Designing a minibinder for a Leptospira late embryogenesis abundant protein

The surface in question is a stretch of beta strands and neighboring loops on a late embryogenesis abundant protein from Leptospira, whose sequence here may represent a single domain. All structures and binding effects that follow are computed estimates, and none has been tested by experiment.

The target: MLTFDLVVSGVTQKSIEANSNVFTDAFTISNNFGRNLKVKAIQIKYKKELKTAQIKISQNGDSTPFIKETPLAQLGSSHEAEIGFKLFPVNLVFTHQSNFSIELKPAGVIIDKDDVSVSLFCDHIRAAAPAKK

The starting binder, 83 residues long: SHHPRWVLPDSFFEDHARVERGEMTLDEFMDANSDVVEQIRANLAKVGMEEDARRTREEAREPKTFGEFHDFLIASMTKISQQ

Here is the predicted structure of the unmutated complex.
């Protein structure tokens, strides 16, 4: 059973040339909700031609991304051929005014706007009742 | 007003796997998971009413494929996070 309060998502905002051999900043997902969120699962969807393109995901510019240089097909599902509700379980705090950075490296295929999406399945982090006294 | 907390029971994921294997149609899936489908419809109707009365009530298009159902589901879940 999966329970959650909301989804926060983003998609590629620009084109990345097919012959690029480096990770390029593709988009960010920002928490502008005025409260901390707990990310319970990540969904990655991609245009089917991009299954071998690689993704990196990091929080707030951390030098060590929590997803390192991973082909899209290992984590997600394609828009077209795979009618799957595939979720990658995580346990991450998404603090207010912070972001997730998504970087992509093509594998011989151009990455266009909207070709890759990342969705974060979140709970609200309720403030614990203040200690009495 | 507020959206109810989302609940996807284990049977939802089991039925989804049956659709992927060709053992269940989308219509059968939606009937078996009608509580989730009704929550999607309610959320989209509510968001449509809150966003802009001038744009009027554009009914959410019912999905005909599972890919469209997935988009329908995600749209329902993410519209409240749209800025």
């Amino acid at each position: 059973m999966l329970t959650f309060d909301l989804v926060v998502s983003g998609v590629t905002q620009k084109s990345i040339e097919a012959n690029s051999n480096v990770f390029t900043d593709a988009f960010t997902i920002s928490n502008n909700f005025g409260r901390n969120l707990k990310v319970k699962a990540i969904q990655i969807k991609y245009k089917k031609e991009l299954k071998t393109a690689q993704i990196k995901i990091s929080q707030n510019g951390d030098s060590t991304p929590f997803i390192k240089e991973t082909p899209l097909a290992q984590l997600g599902s394609s828009h077209e051929a795979e009618i799957g509700f595939k979720l990658f379980p995580v346990n991450l705090v998404f603090t207010h005014q912070s972001n997730f950075s998504i970087e992509l490296k093509p594998a011989g295929v151009i990455i266009d706007k909207d070709d890759v999406s990342v969705s974060l399945f979140c709970d609200h982090i309720r403030a614990a009742a203040p200690a009495k006294k | 007003s507020h959206h109810p907390r989302w609940v996807l029971p284990d049977s939802f994921f089991e039925d989804h796997a049956r659709v992927e294997r060709g053992e269940m149609t989308l219509d059968e899936f939606m009937d078996a998971n009608s509580d989730v489908v009704e929550q999607i419809r309610a959320n989209l109707a509510k968001v449509g009413m809150e966003e802009d009365a001038r744009r009027t009530r554009e009914e959410a298009r019912e999905p005909k494929t599972f890919g469209e159902f997935h988009d329908f589901l995600i749209a329902s879940m993410t519209k409240i996070s749209q800025q």

Each variant is compared with the template, meaning the best design so far. Mutations are always in the binder.

What does A75→K, in the binder's fourth helix, do? It scores about level with the starting design. Neither settles into a reliable position on the target, so the added charge has no contacts to judge, and the template stays.

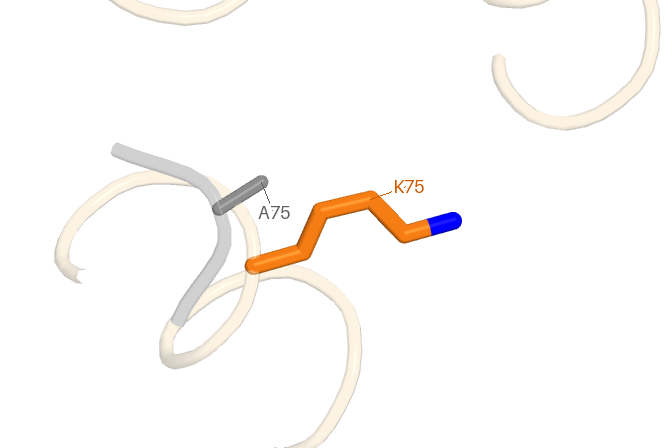
A75→K, with no target residue near enough to draw; close-ups show old side chains in gray, new ones in orange and target residues in blue. Only one of the repeated predictions is pictured each time, with dashes for its possible hydrogen bonds; a bond that most other predictions lack is treated as absent in the text.

What about W6→F + L8→F + T78→V, in the binder's strand and fourth helix? Predicted affinity increases greatly, and this variant becomes the template. A defined complex now appears. Binder F6 and F8 form backbone hydrogen bonds with target F4 and L2, respectively, pairing strand with strand. F6 also packs against target F4, D5 and L6, F8 against target L2, F4 and F85, and V78 against target V7. Nonpolar side chains plausibly suit this greasy patch, but no single mutation can be credited.

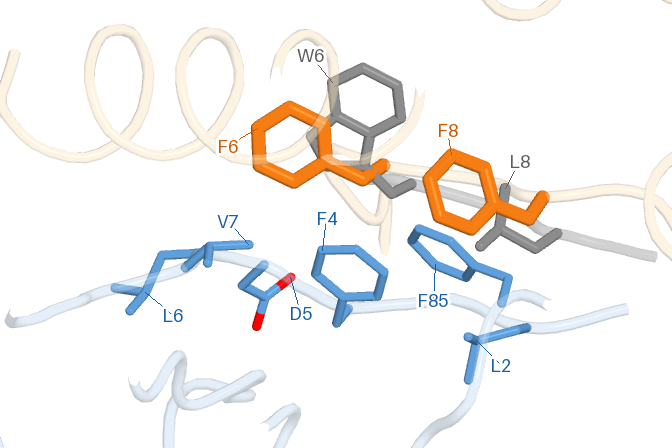
W6→F and L8→F beside target L2, F4, L6 and F85.

How does F6→K + D10→N + E68→A fare? It scores far below the template, with no dependable binding position. Binder F6 had lain against target F4 and L6, D10 in the first helix had hydrogen-bonded to the backbone of target M1, and E68 in the fourth had grazed target H79. Lysine on a nonpolar patch is a likely culprit, though the effects cannot be separated.

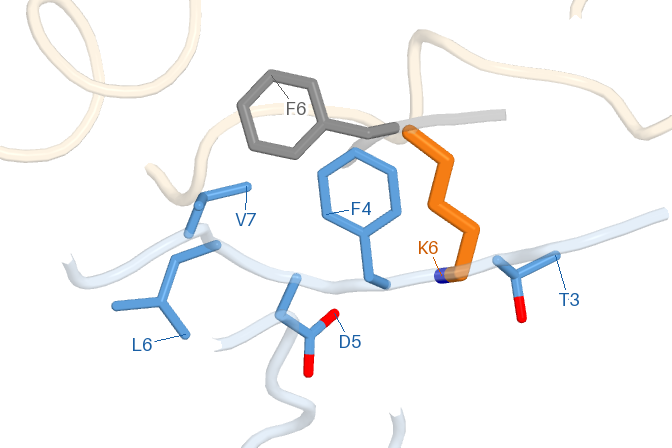
F6→K near target F4, D5 and L6.

What follows from I74→L, in the fourth helix? It is expected to hurt badly. The isoleucine packs against target Q43 and F121, whereas the leucine variant has no convincing placement. The two side chains differ only in branching, which suggests that shape matters here.

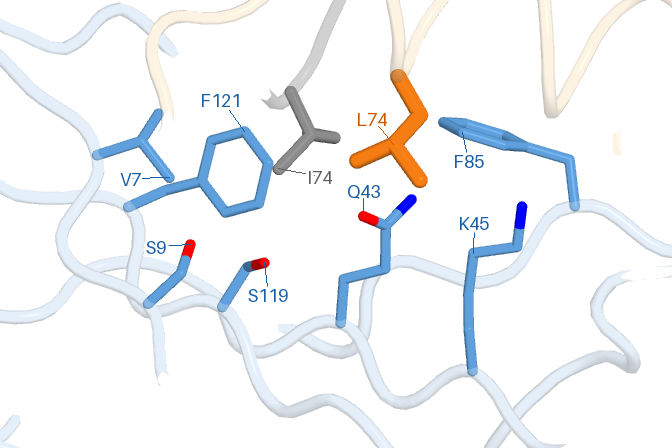
I74→L among target Q43, F85 and F121.

And F12→D, in the first helix? Predicted affinity decreases sharply. The complex still forms in the model, but aspartate makes no lasting contact where phenylalanine met target F85. Binder H16, F66 and H70 pick up contacts, while I74 loses target Q43. This reshuffling apparently cannot make up for replacing a ring with a charge.

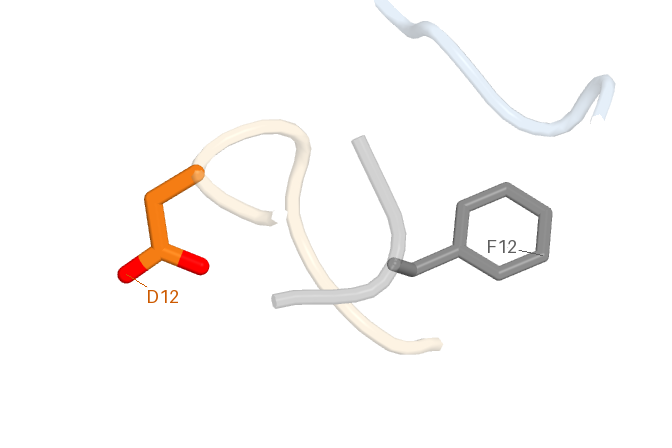
F12→D, with the old binder laid onto the new pose and no target residue near enough to draw.

Where does V7→L, in the binder's strand, lead? The variant scores well below the template. Valine rests on target M1 and T3; with leucine, the binder's position becomes uncertain. Valine's branching close to the backbone favors strands, which may help the pairing.

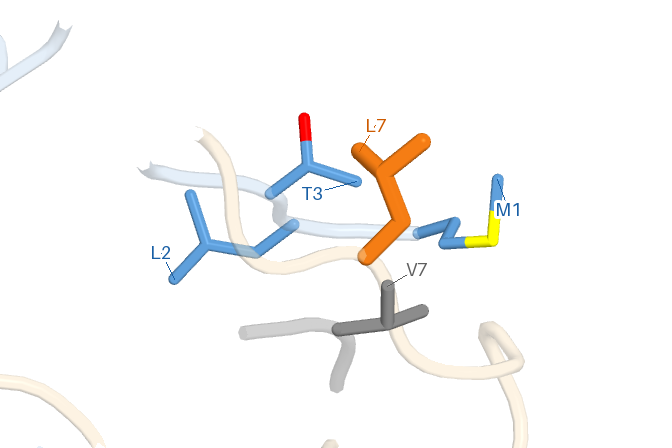
V7→L near target M1, L2 and T3, with the variant laid onto the template's pose.

What happens with F6→L next door? It is predicted to destabilize the complex severely. No reliable arrangement replaces the phenylalanine's packing on target F4, D5 and L6. Leucine is nonpolar too, so the site probably needs the ring's breadth or shape.

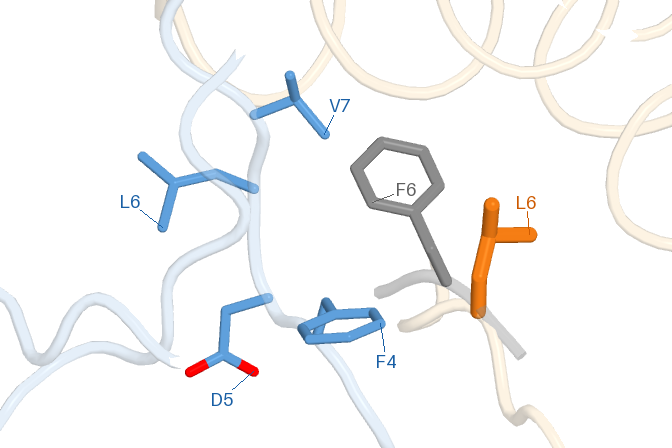
F6→L beside target F4, D5 and L6.

How about D10→E + I74→L + S81→Y? Predicted affinity drops steeply, and the binder has no settled position. Besides the contacts of D10 and I74, this puts at stake those of S81, late in the fourth helix, which touches target L6 and hydrogen-bonds to the backbone of target V7. I74→L was very damaging alone, so little can be inferred about the other two.

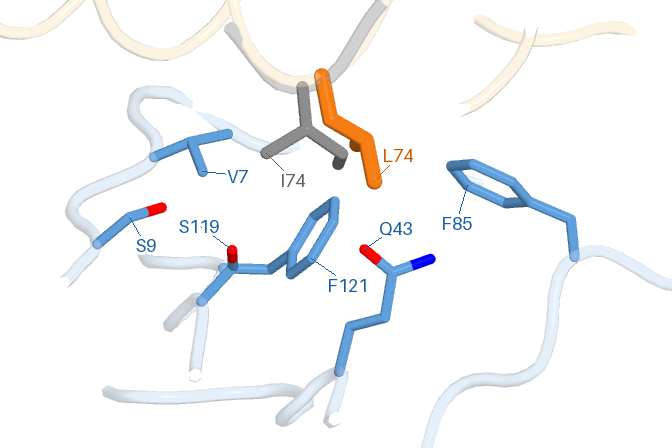
I74→L near target Q43, F85 and F121, with the variant laid onto the template's pose.

What does F66→Y do at the start of the fourth helix? Predicted affinity is essentially unchanged, and the template stays. Either ring lies against target E82. Binder H70 gains a hydrogen bond to target Q43, while binder D71 loses one to target H79 and binder F8 and I74 lose some packing. The added hydroxyl seems tolerated without offering an advantage.

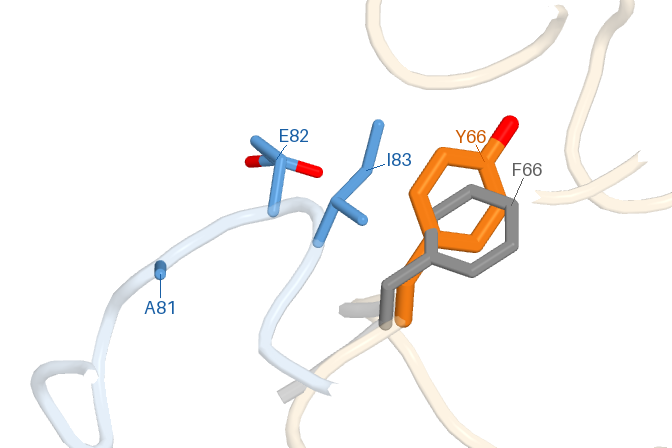
F66→Y beside target A81, E82 and I83.

What comes of D10→L + H70→M + M77→E? Together they are expected to hurt greatly, and the model cannot place the binder with confidence. Leucine lacks the side chain for D10's hydrogen bond. In the fourth helix, H70 had bonded to the backbone of target G84 and packed on target F85, while M77 had covered target F4 and V7. Any of these losses could be responsible.

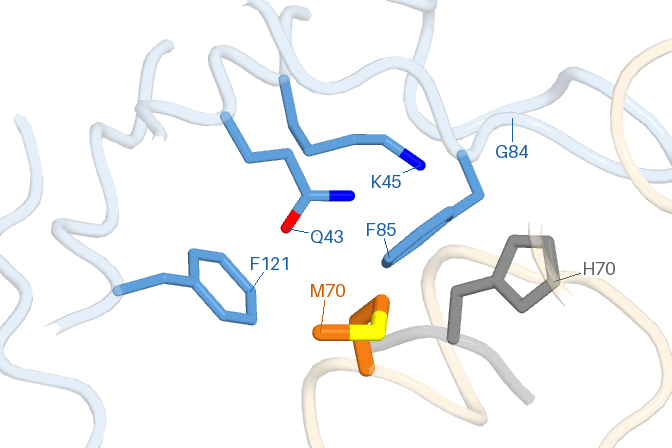
H70→M near target Q43, G84 and F85.

What about F66→L? This variant scores above the template and replaces it. Leucine packs on target E82 just as phenylalanine did, so a ring appears unnecessary. Farther away, binder R5 trades a backbone bond with target F4 for a hydrogen bond to target T3 and a salt bridge with target D5. These shifts do not clearly explain the gain.

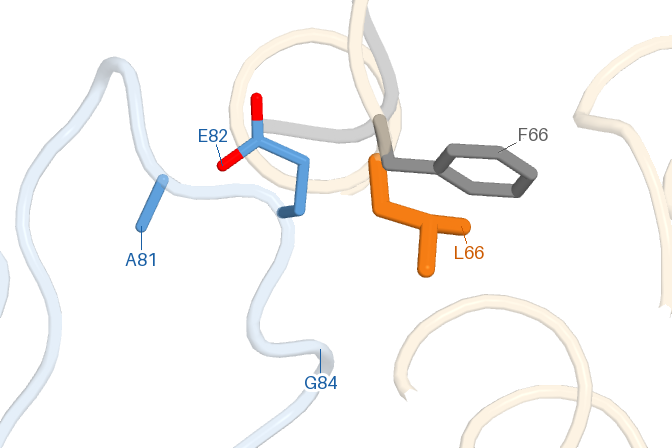
F66→L beside target A81, E82 and G84.

How does S81→D fare on its own? It is predicted to destabilize the complex strongly, leaving no trustworthy binding position. Serine fits against target L6 and the backbone of target V7. Aspartate is larger, charged and normally unable to donate a hydrogen bond, any of which could spoil that fit.

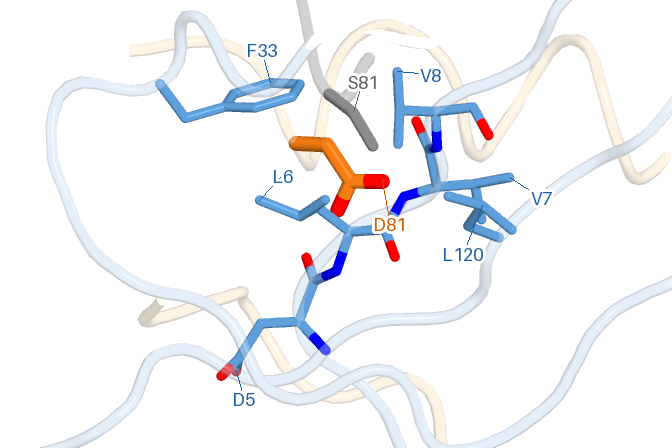
S81→D near target D5, L6 and V7, with the variant laid onto the template's pose.

And F8→M + E68→R + M77→E? The combination scores far below the template and lacks a defined placement. It removes the binder ring that sits on target F4 and F85, reverses a charge that only brushes target H79, and puts a charge where methionine met target F4 and V7. This variant cannot apportion the blame.

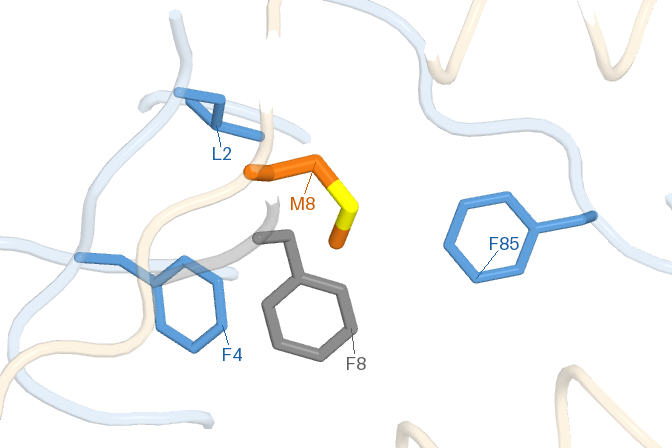
F8→M beside target L2, F4 and F85.

What is the effect of D71→S, in the fourth helix? Predicted affinity decreases by a wide margin, although the binder stays docked. Aspartate forms a salt bridge with target K45 and a hydrogen bond to target H79. Serine, shorter and neutral, only skims K45, so the charge pairing is probably important.

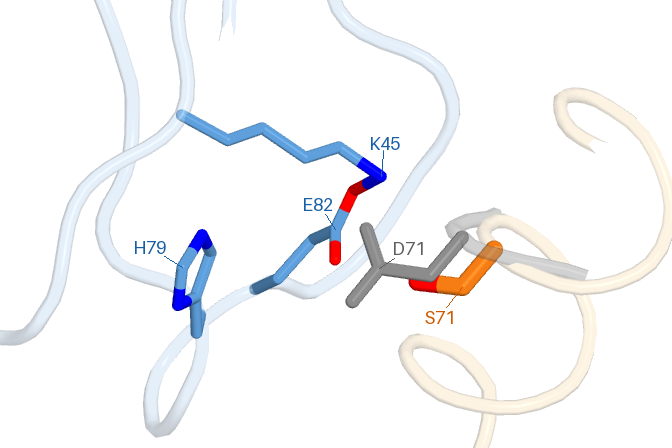
D71→S near target K45, H79 and E82.

What does M77→E do alone? It is expected to hurt a great deal. Methionine's packing on target F4 and V7 gives way to an uncertain binding position, probably because burying a carboxylate against nonpolar side chains is costly. This mutation could by itself account for both earlier combinations that contain it.

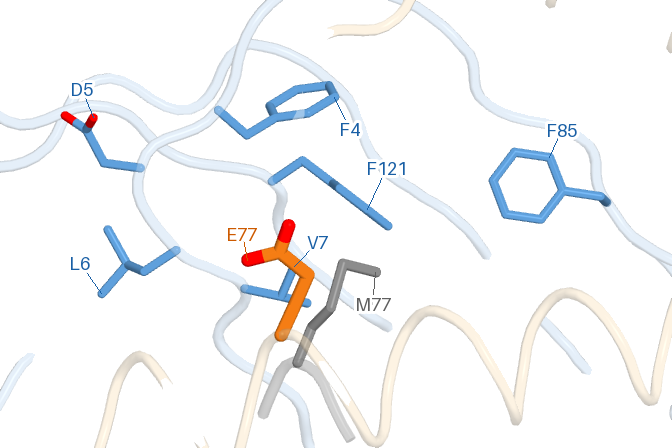
M77→E beside target F4, V7 and F85.

What about H16→E, in the first helix? Predicted affinity increases, and the variant becomes the template. Like histidine, glutamate packs on target G84 and F85 and hydrogen-bonds to the F85 backbone. Its carboxylate may be a better acceptor for that bond, though the contacts alone do not settle this. Binder L66 gains a backbone hydrogen bond to target E82, and binder R5 returns to its backbone bond with target F4, giving up the salt bridge.

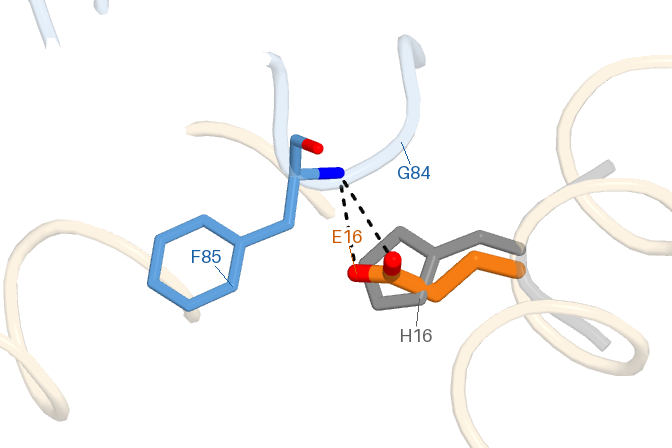
H16→E beside target G84 and F85.

The best design overall carries W6→F + L8→F + H16→E + F66→L + T78→V. It scores far above the start, with a confidently modeled interface.

Its sequence: SHHPRFVFPDSFFEDEARVERGEMTLDEFMDANSDVVEQIRANLAKVGMEEDARRTREEAREPKTLGEFHDFLIASMVKISQQ

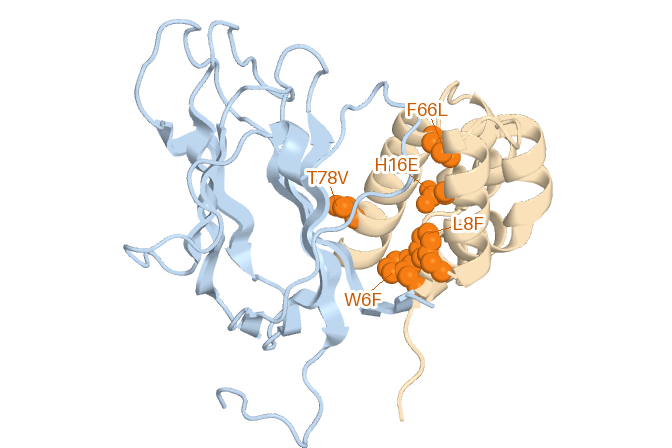
The final complex, with the target in pale blue, the binder in pale orange and side chains that differ from the start as orange spheres.

The predictions favor a binder strand that pairs with target L2 and F4, carrying phenylalanine at binder position 6 and valine at 7. Phenylalanine at 8 and valine at 78 belong to the favored set, though neither was changed alone. Nonpolar side chains should cover target F4, V7, F85 and F121, with phenylalanine at binder position 12, isoleucine at 74 and methionine at 77.

Around that core, the models prefer aspartate at binder position 71 facing target K45 and H79, glutamate at 16 by the target F85 backbone, and a small serine at 81 by the target V7 backbone. Leucine at binder position 66 is favored over either ring tried. The predictions argue against acidic residues at binder positions 12, 77 and 81, and against treating nonpolar residues as interchangeable: leucine at 6, 7 or 74 is expected to weaken binding severely.